# Substitutions in a minibinder against a peptidase M15A domain

The target is Peptidase M15A C-terminal domain-containing protein.

Target sequence: MQLTENFNKSEFECKDGSVMPYSVLQNVKELAKNLQVLRDYLGVPITLTNGYRSPHYNDVVLPSRGYKTSKNSQHKKGKAGDIKAQGKSPLQVKSAIEHLIATGKMKQGGVGIYKTFIHYDIRGYRARWDYR

Starting binder sequence: MKLSKERKEELDDAIEVVYKKVGVKYPKKERKALKSDKKMKKFMKSFIEFAKKNGITPPEEALKNLDEEFLDILKEGAQDLQMELQ

The predicted pose of the binder on its target:
Amino acid sequence: MQLTENFNKSEFECKDGSVMPYSVLQNVKELAKNLQVLRDYLGVPITLTNGYRSPHYNDVVLPSRGYKTSKNSQHKKGKAGDIKAQGKSPLQVKSAIEHLIATGKMKQGGVGIYKTFIHYDIRGYRARWDYR
Amino acid sequence: MKLSKERKEELDDAIEVVYKKVGVKYPKKERKALKSDKKMKKFMKSFIEFAKKNGITPPEEALKNLDEEFLDILKEGAQDLQMELQ
Repeated sequence: MQLTENFNKSEFECKDGSVMPYSVLQNVKELAKNLQVLRDYLGVPITLTNGYRSPHYNDVVLPSRGYKTSKNSQHKKGKAGDIKAQGKSPLQVKSAIEHLIATGKMKQGGVGIYKTFIHYDIRGYRARWDYR
Repeated sequence: MKLSKERKEELDDAIEVVYKKVGVKYPKKERKALKSDKKMKKFMKSFIEFAKKNGITPPEEALKNLDEEFLDILKEGAQDLQMELQ
């Protein structure tokens, strides 16, 4: 299912193959629109390394592998993507997101910078962290 | 602020992930301080200072209230940190 010009629903699917509930799909559609704005601005392909995480994947599978996860994660709501942009550093991607939020072109949310990727979510209020 | 036992355990988990990122063992004394409602604010301030000394920044602006929203933001960042190590 094509969500935007450059983003298909398959790119947001939970890694465990779980079916995306309707409420989650509505959030993923909104997230995809925001990522399309970012993709148009950067002019390069954007890859999601993580999108939707089902309750089972987030609360059972990942903890069974030793991960400490959040039961209220934005990924469980379909509101978050962990992203990379081809040929751009995480800092370049963060700067683009901040500019687009400040000019009203992207929805305000959580932005976390890591060594290899950016967490972006559409929570509607500002949250920032730096774990590089 | 007062957190349930479950919420304190979730906070403890998130802090442990940050210690692992830095390569420092999460001290038993600090874990005990987290269990005290009266010491929680002082502990969280020292944790943020520890993180900054090691070149990383937990979500500071949410520290003003030390509420459920702050805890959820801290846990969000910590969980995604573990995904980078895959």

All structures and outcomes here are computed predictions, and none has been tested experimentally.

## Round 1: E6W/E76N

Binder E6 has no lasting target contact, while E76 hydrogen-bonds to target S73 and the Q74 backbone and lies against H119 and W129. Predicted binding is much weaker, and the variant cannot be placed reliably. Asparagine probably lacks the reach or charge needed at position 76, though E6W may contribute.

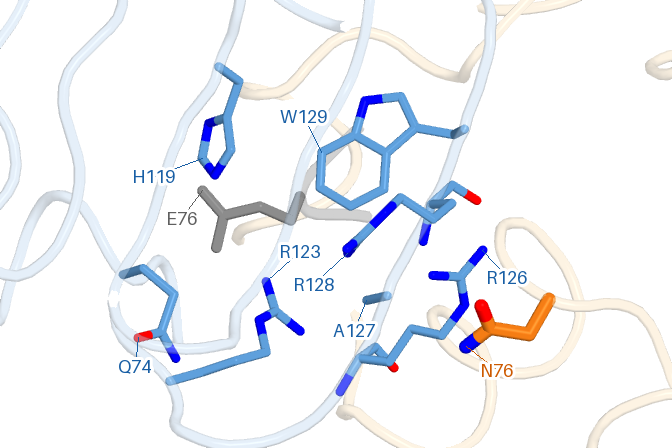
E76N is overlaid on the earlier pose near target Q74, H119 and W129, with the old side chain gray, the new one orange and target residues blue. Each close-up shows one of several predicted models, with close polar atoms joined by dashes; some don't hold up in repeat predictions, and the text doesn't count them.

## Round 2: D13P/V17S

Both first-helix residues touch target K68, and D13 forms a salt bridge with it. The variant is a far poorer predicted binder, with no dependable binding position. Proline may disrupt the helix, while serine removes a nonpolar surface beside the lysine.

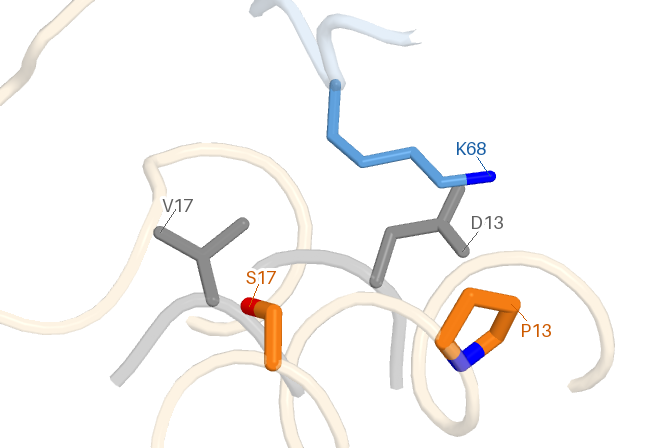
D13P/V17S is overlaid on the earlier pose beside target K68.

## Round 3: P59A/E76L

Binder P59 and E76 both meet target W129, and E76 also bonds to S73 and Q74. The pair is predicted to diminish binding sharply, leaving the complex unresolved. Leucine cannot make side-chain hydrogen bonds, so the loss of glutamate is a likely cause, as in round 1.

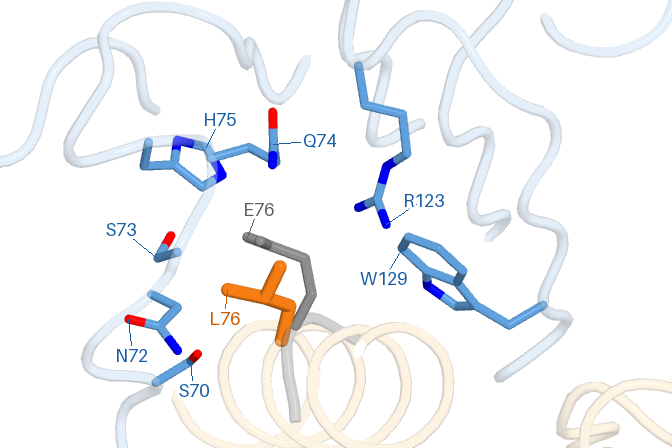
E76L is overlaid on the earlier pose near target S73, Q74 and W129.

## Round 4: I56L/Q79Y

Binder I56 rests against target Y131, and Q79 hydrogen-bonds to target S73 and the S70 backbone. Predicted binding is greatly reduced, and the new contacts are uncertain. Tyrosine may be too bulky for this polar site, although the altered branching at position 56 could also matter.

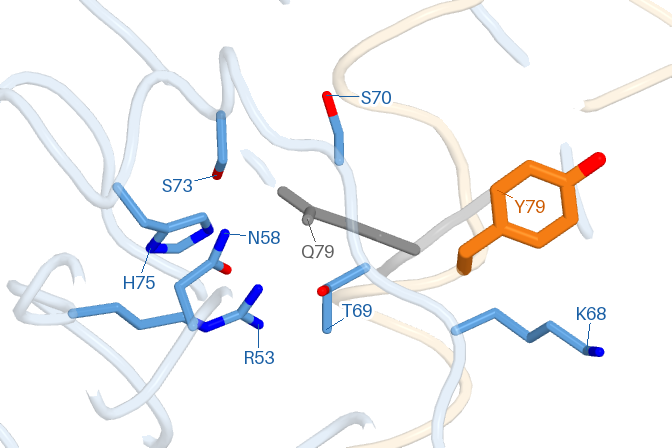
Q79Y is shown with target R53, N58, S70 and S73.

## Round 5: G77E/Q82M

The backbone of binder G77 bonds to target Y114, while Q82 touches target Y67 and bonds to the K68 backbone. The variant is expected to be a much weaker binder and has no reliable placement. Glutamate may crowd the close approach that glycine allows, and methionine gives up an amide.

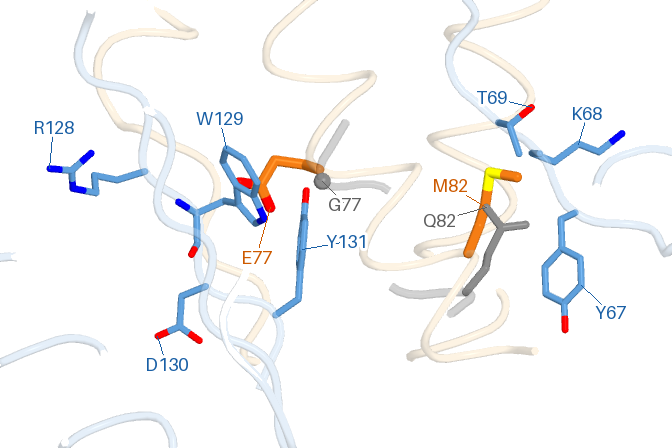
G77E/Q82M is overlaid on the earlier pose near target Y67, K68, W129 and Y131.

## Round 6: E61M/M83L

Binder E61 forms a salt bridge with target R126, and M83 lies against target R53, L62 and Y67. Predicted binding is much weaker. M61 makes no persistent contact, and L83 keeps only Y67. Either loss could be responsible, and a new salt bridge from binder E76 to target R123 apparently does not compensate.

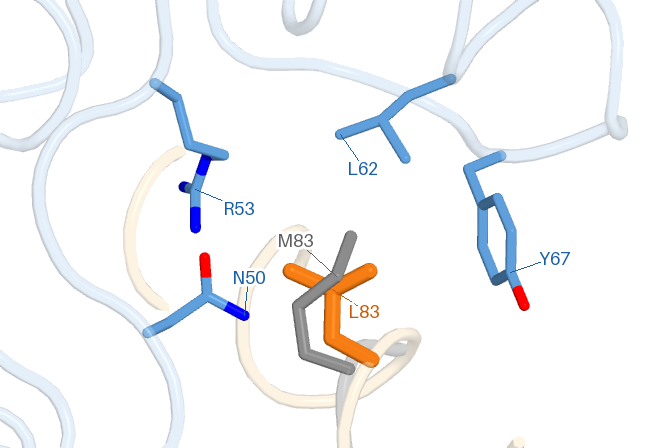
M83L is shown with target N50, R53, L62 and Y67.

## Round 7: K21W/D72N

Binder K21 bonds to the target Y131 backbone near the like-charged K115, and binder D72 hydrogen-bonds to target N72. Predicted binding is sharply reduced, with no clear bound arrangement. Any relief from charge repulsion may be outweighed by tryptophan's bulk or the loss of the aspartate charge.

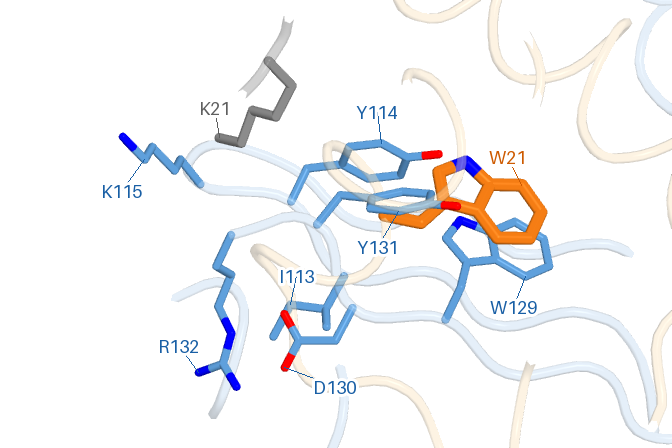
K21W is overlaid on the earlier pose near target K115, Y131 and R132.

## Round 8: P59K/Q79L

Binder P59 touches target W129, and Q79 bonds to target S70 and S73. The variant is a much poorer predicted binder whose contacts cannot be assigned. Leucine's lack of hydrogen-bonding groups is one plausible cause, and a looser loop without proline is another.

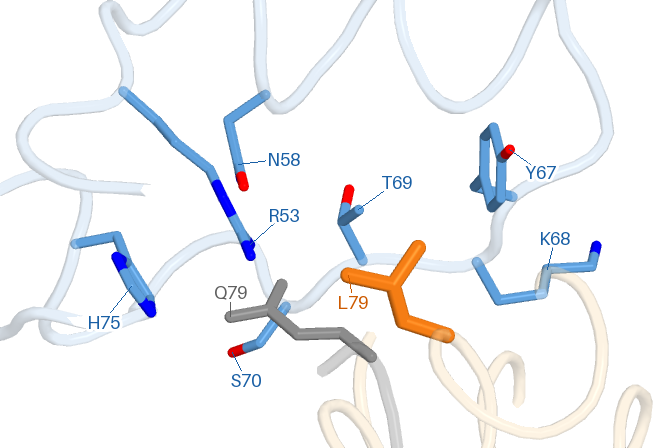
Q79L is shown with target R53, N58, T69 and S70.

## Round 9: E76N/E84F

Binder E76 bonds to target S73 and Q74, while E84 bonds to target K115 and T116 and touches F117. Predicted binding is far weaker, with no trustworthy placement. Every variant lacking E76 has fared badly, suggesting that it is an anchor, though phenylalanine also forfeits the hydrogen bonds of E84.

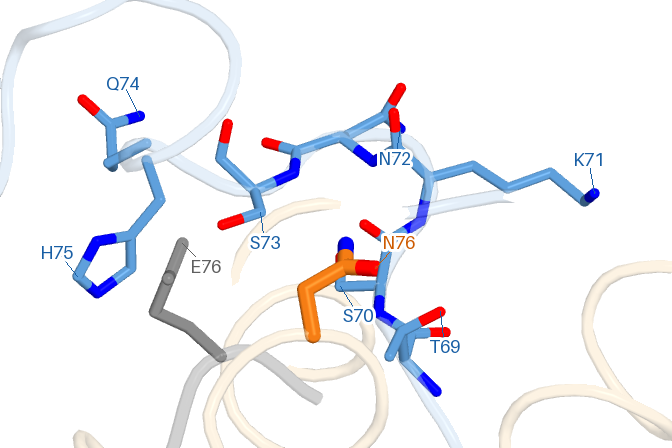
E76N is overlaid on the earlier pose near target S70, S73 and Q74.

## Round 10: T57S/K75E

Binder T57 pairs backbone to backbone with target D130, and K75 touches target S70. Predicted binding is improved, and this variant becomes the working design.

Both contacts persist. Binder E76 gains a salt bridge to target R123 and a backbone bond to S70, despite nearing the acidic D121, while binder Q79 loses its bonds to S70 and S73. Removing a positive charge may suit this lysine-bearing target loop, but neither substitution is tested alone.

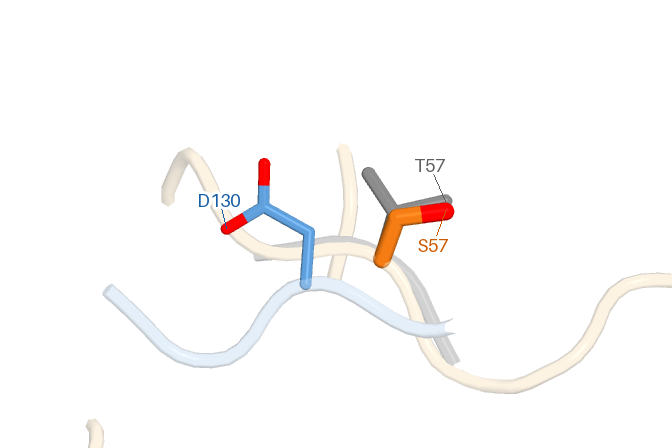
T57S is shown with target D130.

## Round 11: R7K/A78R

Binder R7 has no consistent target partner, and A78 only grazes target Y131. The variant is expected to be a far weaker binder than the working design, and its position is uncertain. The old contacts explain little, but a long, charged arginine may not fit where alanine sits.

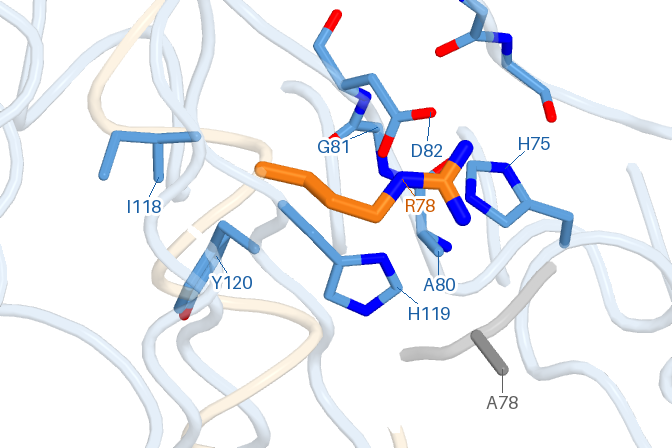
A78R is overlaid on the earlier pose near target H75, D82 and H119.

## Round 12: E75A/M83L

Binder E75 touches target S70, and M83 lies against target L62 and Y67. The pair is predicted to boost binding and is carried into the working design.

A75 still meets S70, so that contact needs no long side chain. L83 shifts to target F117, a suitable hydrophobic partner. Binder E10, E61 and Q79 gain bonds to the backbones of target K71, R128 and S70, respectively, while the E76–S70 and Q79–R53 bonds disappear. Given round 6, the effect of M83L may depend on the surrounding sequence.

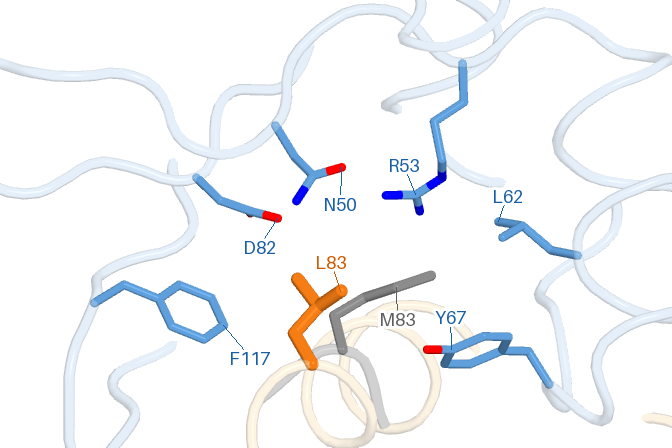
M83L is shown with target R53, L62, Y67 and F117.

## Round 13: P58Q/E69D

Binder P58 rests on target Y131, and E69 on target Y125. Predicted binding is greatly reduced, and no reliable complex emerges. Glutamine may loosen the loop and lose proline's fit against the aromatic ring, or aspartate may fall short of Y125.

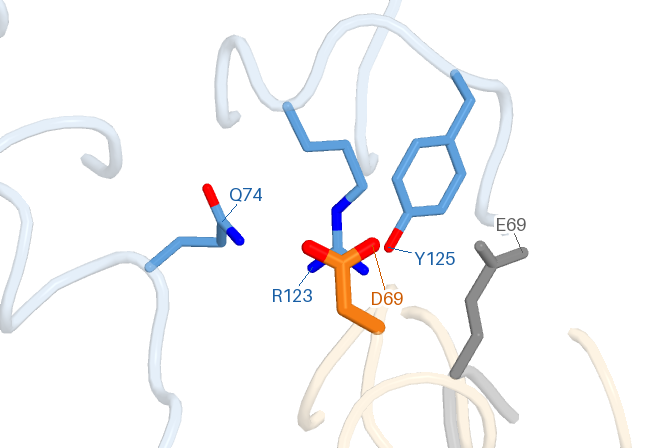
E69D is overlaid on the earlier pose near target Q74, R123 and Y125.

## Round 14: D13K/Q79L

Binder D13 forms a salt bridge with target K68, and Q79 bonds to target N58 and the S70 backbone. Predicted binding is weaker. K13 still touches K68 but without the bridge, and L79 lies against target L62 and S70 without hydrogen bonds. Lost polar pairing at either site is the likely cost.

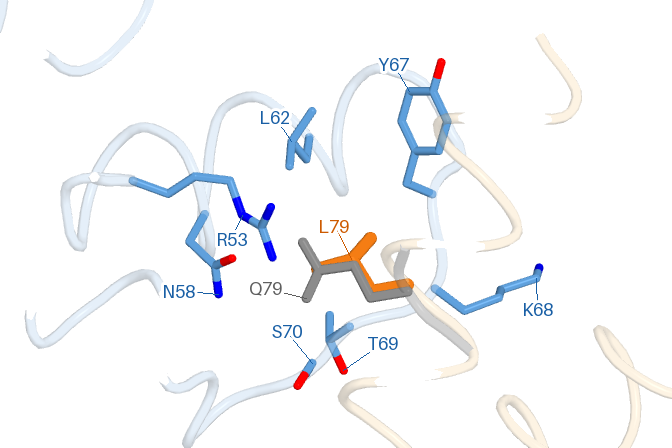
Q79L is shown with target N58, L62, T69 and S70.

## Round 15: D13N/S57N

Binder D13 pairs with the charge of target K68, and S57 with the backbone of target D130. Predicted binding is essentially unchanged, and the working design is kept. N13 touches K68 without a salt bridge, N57 retains the backbone bond, and binder E61 loses its bond to target R128. The bridge appears dispensable, and backbone pairing probably tolerates several side chains.

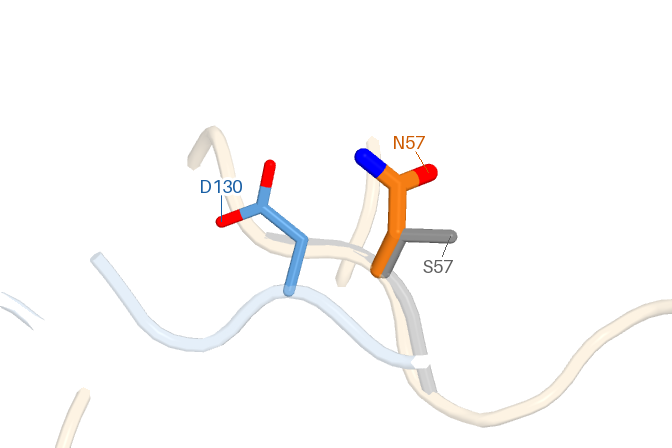
S57N is shown with target D130.

## Round 16: E16F/P59S

Binder E16 lightly brushes target K68, as P59 does target R128, W129 and Y131. Predicted binding is about the same, so neither substitution is adopted. F16 settles against K68, and S59 remains marginal. Binder E6 and E60 gain salt bridges to target K71 and R126, and E60 pairs with the R128 backbone, yet these additions bring no evident benefit.

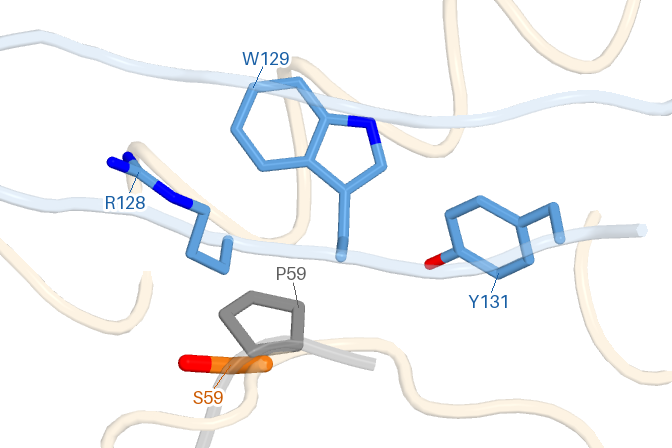
P59S is shown with target R128, W129 and Y131.

## Round 17: G77W/E84W

Binder G77 bonds through its backbone to target Y114, and E84 bonds to target K115 and T116. The variant is a far poorer predicted binder, without a credible placement. Tryptophan probably crowds position 77 and cannot replace the carboxylate at 84, consistent with rounds 5 and 9.

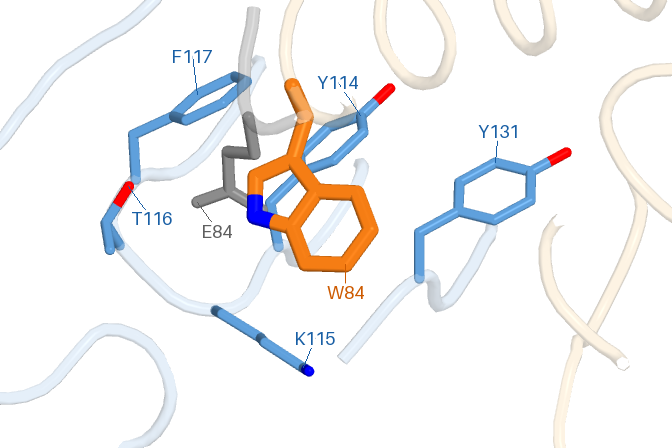
E84W is shown with target K115, T116 and F117.

## Round 18: F70E/Q79E

Binder F70 has no regular target contact, while Q79 bonds to target N58 and S70. The pair is predicted to diminish binding. E79 keeps the S70 bond and trades N58 for a bond to target S73 and a salt bridge to R53. These contacts do not explain the decline. E70 stays off the interface, where replacing an aromatic ring with a charge may destabilize the binder's fold.

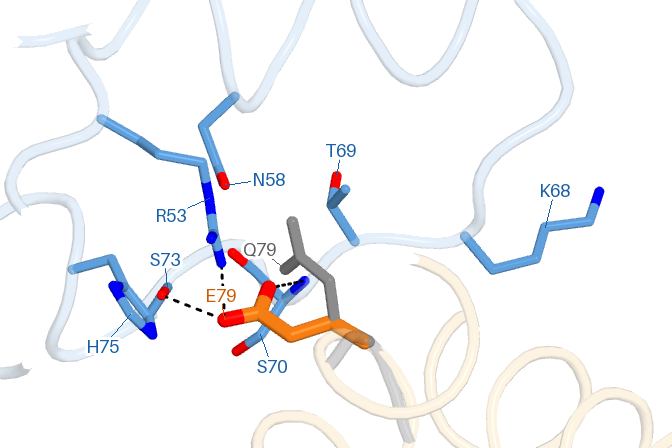
Q79E is shown with target R53, N58, S70 and S73.

## Round 19: K21M/E61H

Binder K21 bonds to the backbones of target Y131 and R132, while E61 touches target A127 and bonds to the R128 backbone. Predicted binding is reduced. M21 merely rests against Y131, and H61 scarcely reaches target R126. The lost hydrogen bonds are a likely cause, especially those of K21, since the R128 bond also disappears in round 15.

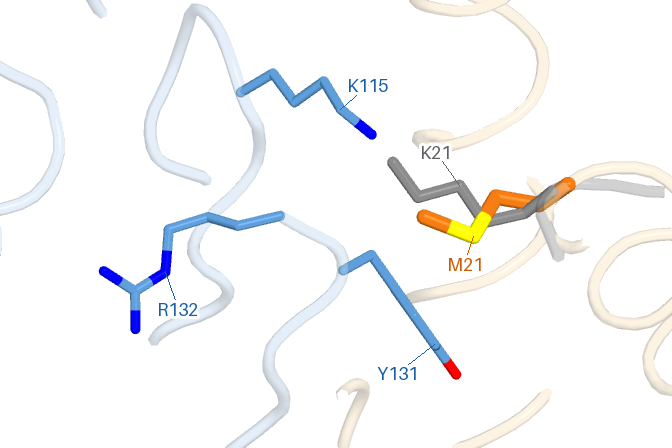
K21M is shown with target K115, Y131 and R132.

## Final design

The best design comes from round 12 and carries T57S/K75A/M83L relative to the start. It is expected to be a much stronger binder than the starting design, and its interface is modelled with confidence.

Final binder sequence: MKLSKERKEELDDAIEVVYKKVGVKYPKKERKALKSDKKMKKFMKSFIEFAKKNGISPPEEALKNLDEEFLDILAEGAQDLQLELQ

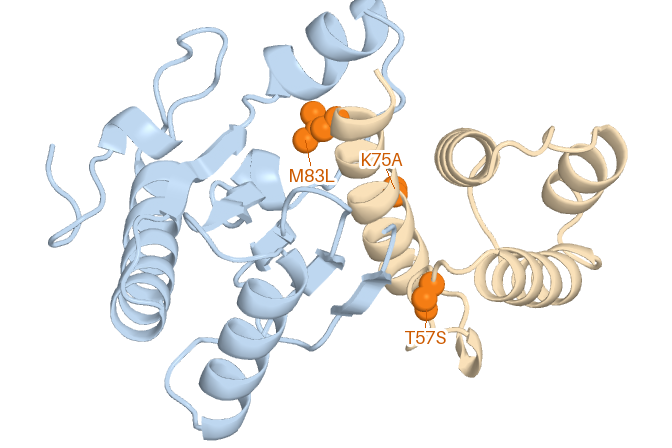
The final complex shows the target in pale blue, the binder in pale orange and side chains that differ from the start as orange spheres.

## What the predictions favor

The binder's fourth helix carries most of the interface, although paired substitutions make each positional preference an inference. The predictions favor acidic side chains at E76, facing target S73, Q74 and R123, and at E84, facing target K115 and T116. Binder D80 engages target R53, H75 and H119, while the hydrophobic I73 and L81 cover target W129, Y114 and Y131, but these three are never varied. Small residues appear to suit binder positions 75, 77 and 78, glutamine suits 79 and 82, and leucine at 83 works alongside A75.

Outside that helix, the favored binder keeps K21 for hydrogen bonds to the target's C-terminal backbone, and I56 and P58 against target Y131. Binder position 57 pairs with target D130 whether it holds threonine, serine or asparagine, and positions 13, 16 and 59 tolerate some change.

The predictions argue against replacing E76 or E84, adding bulk at 77 or 78, making 79 hydrophobic or aromatic, and placing proline in the first helix. They also favor retaining binder E61, E69, D72 and F70, even though F70 has no lasting contact with the target.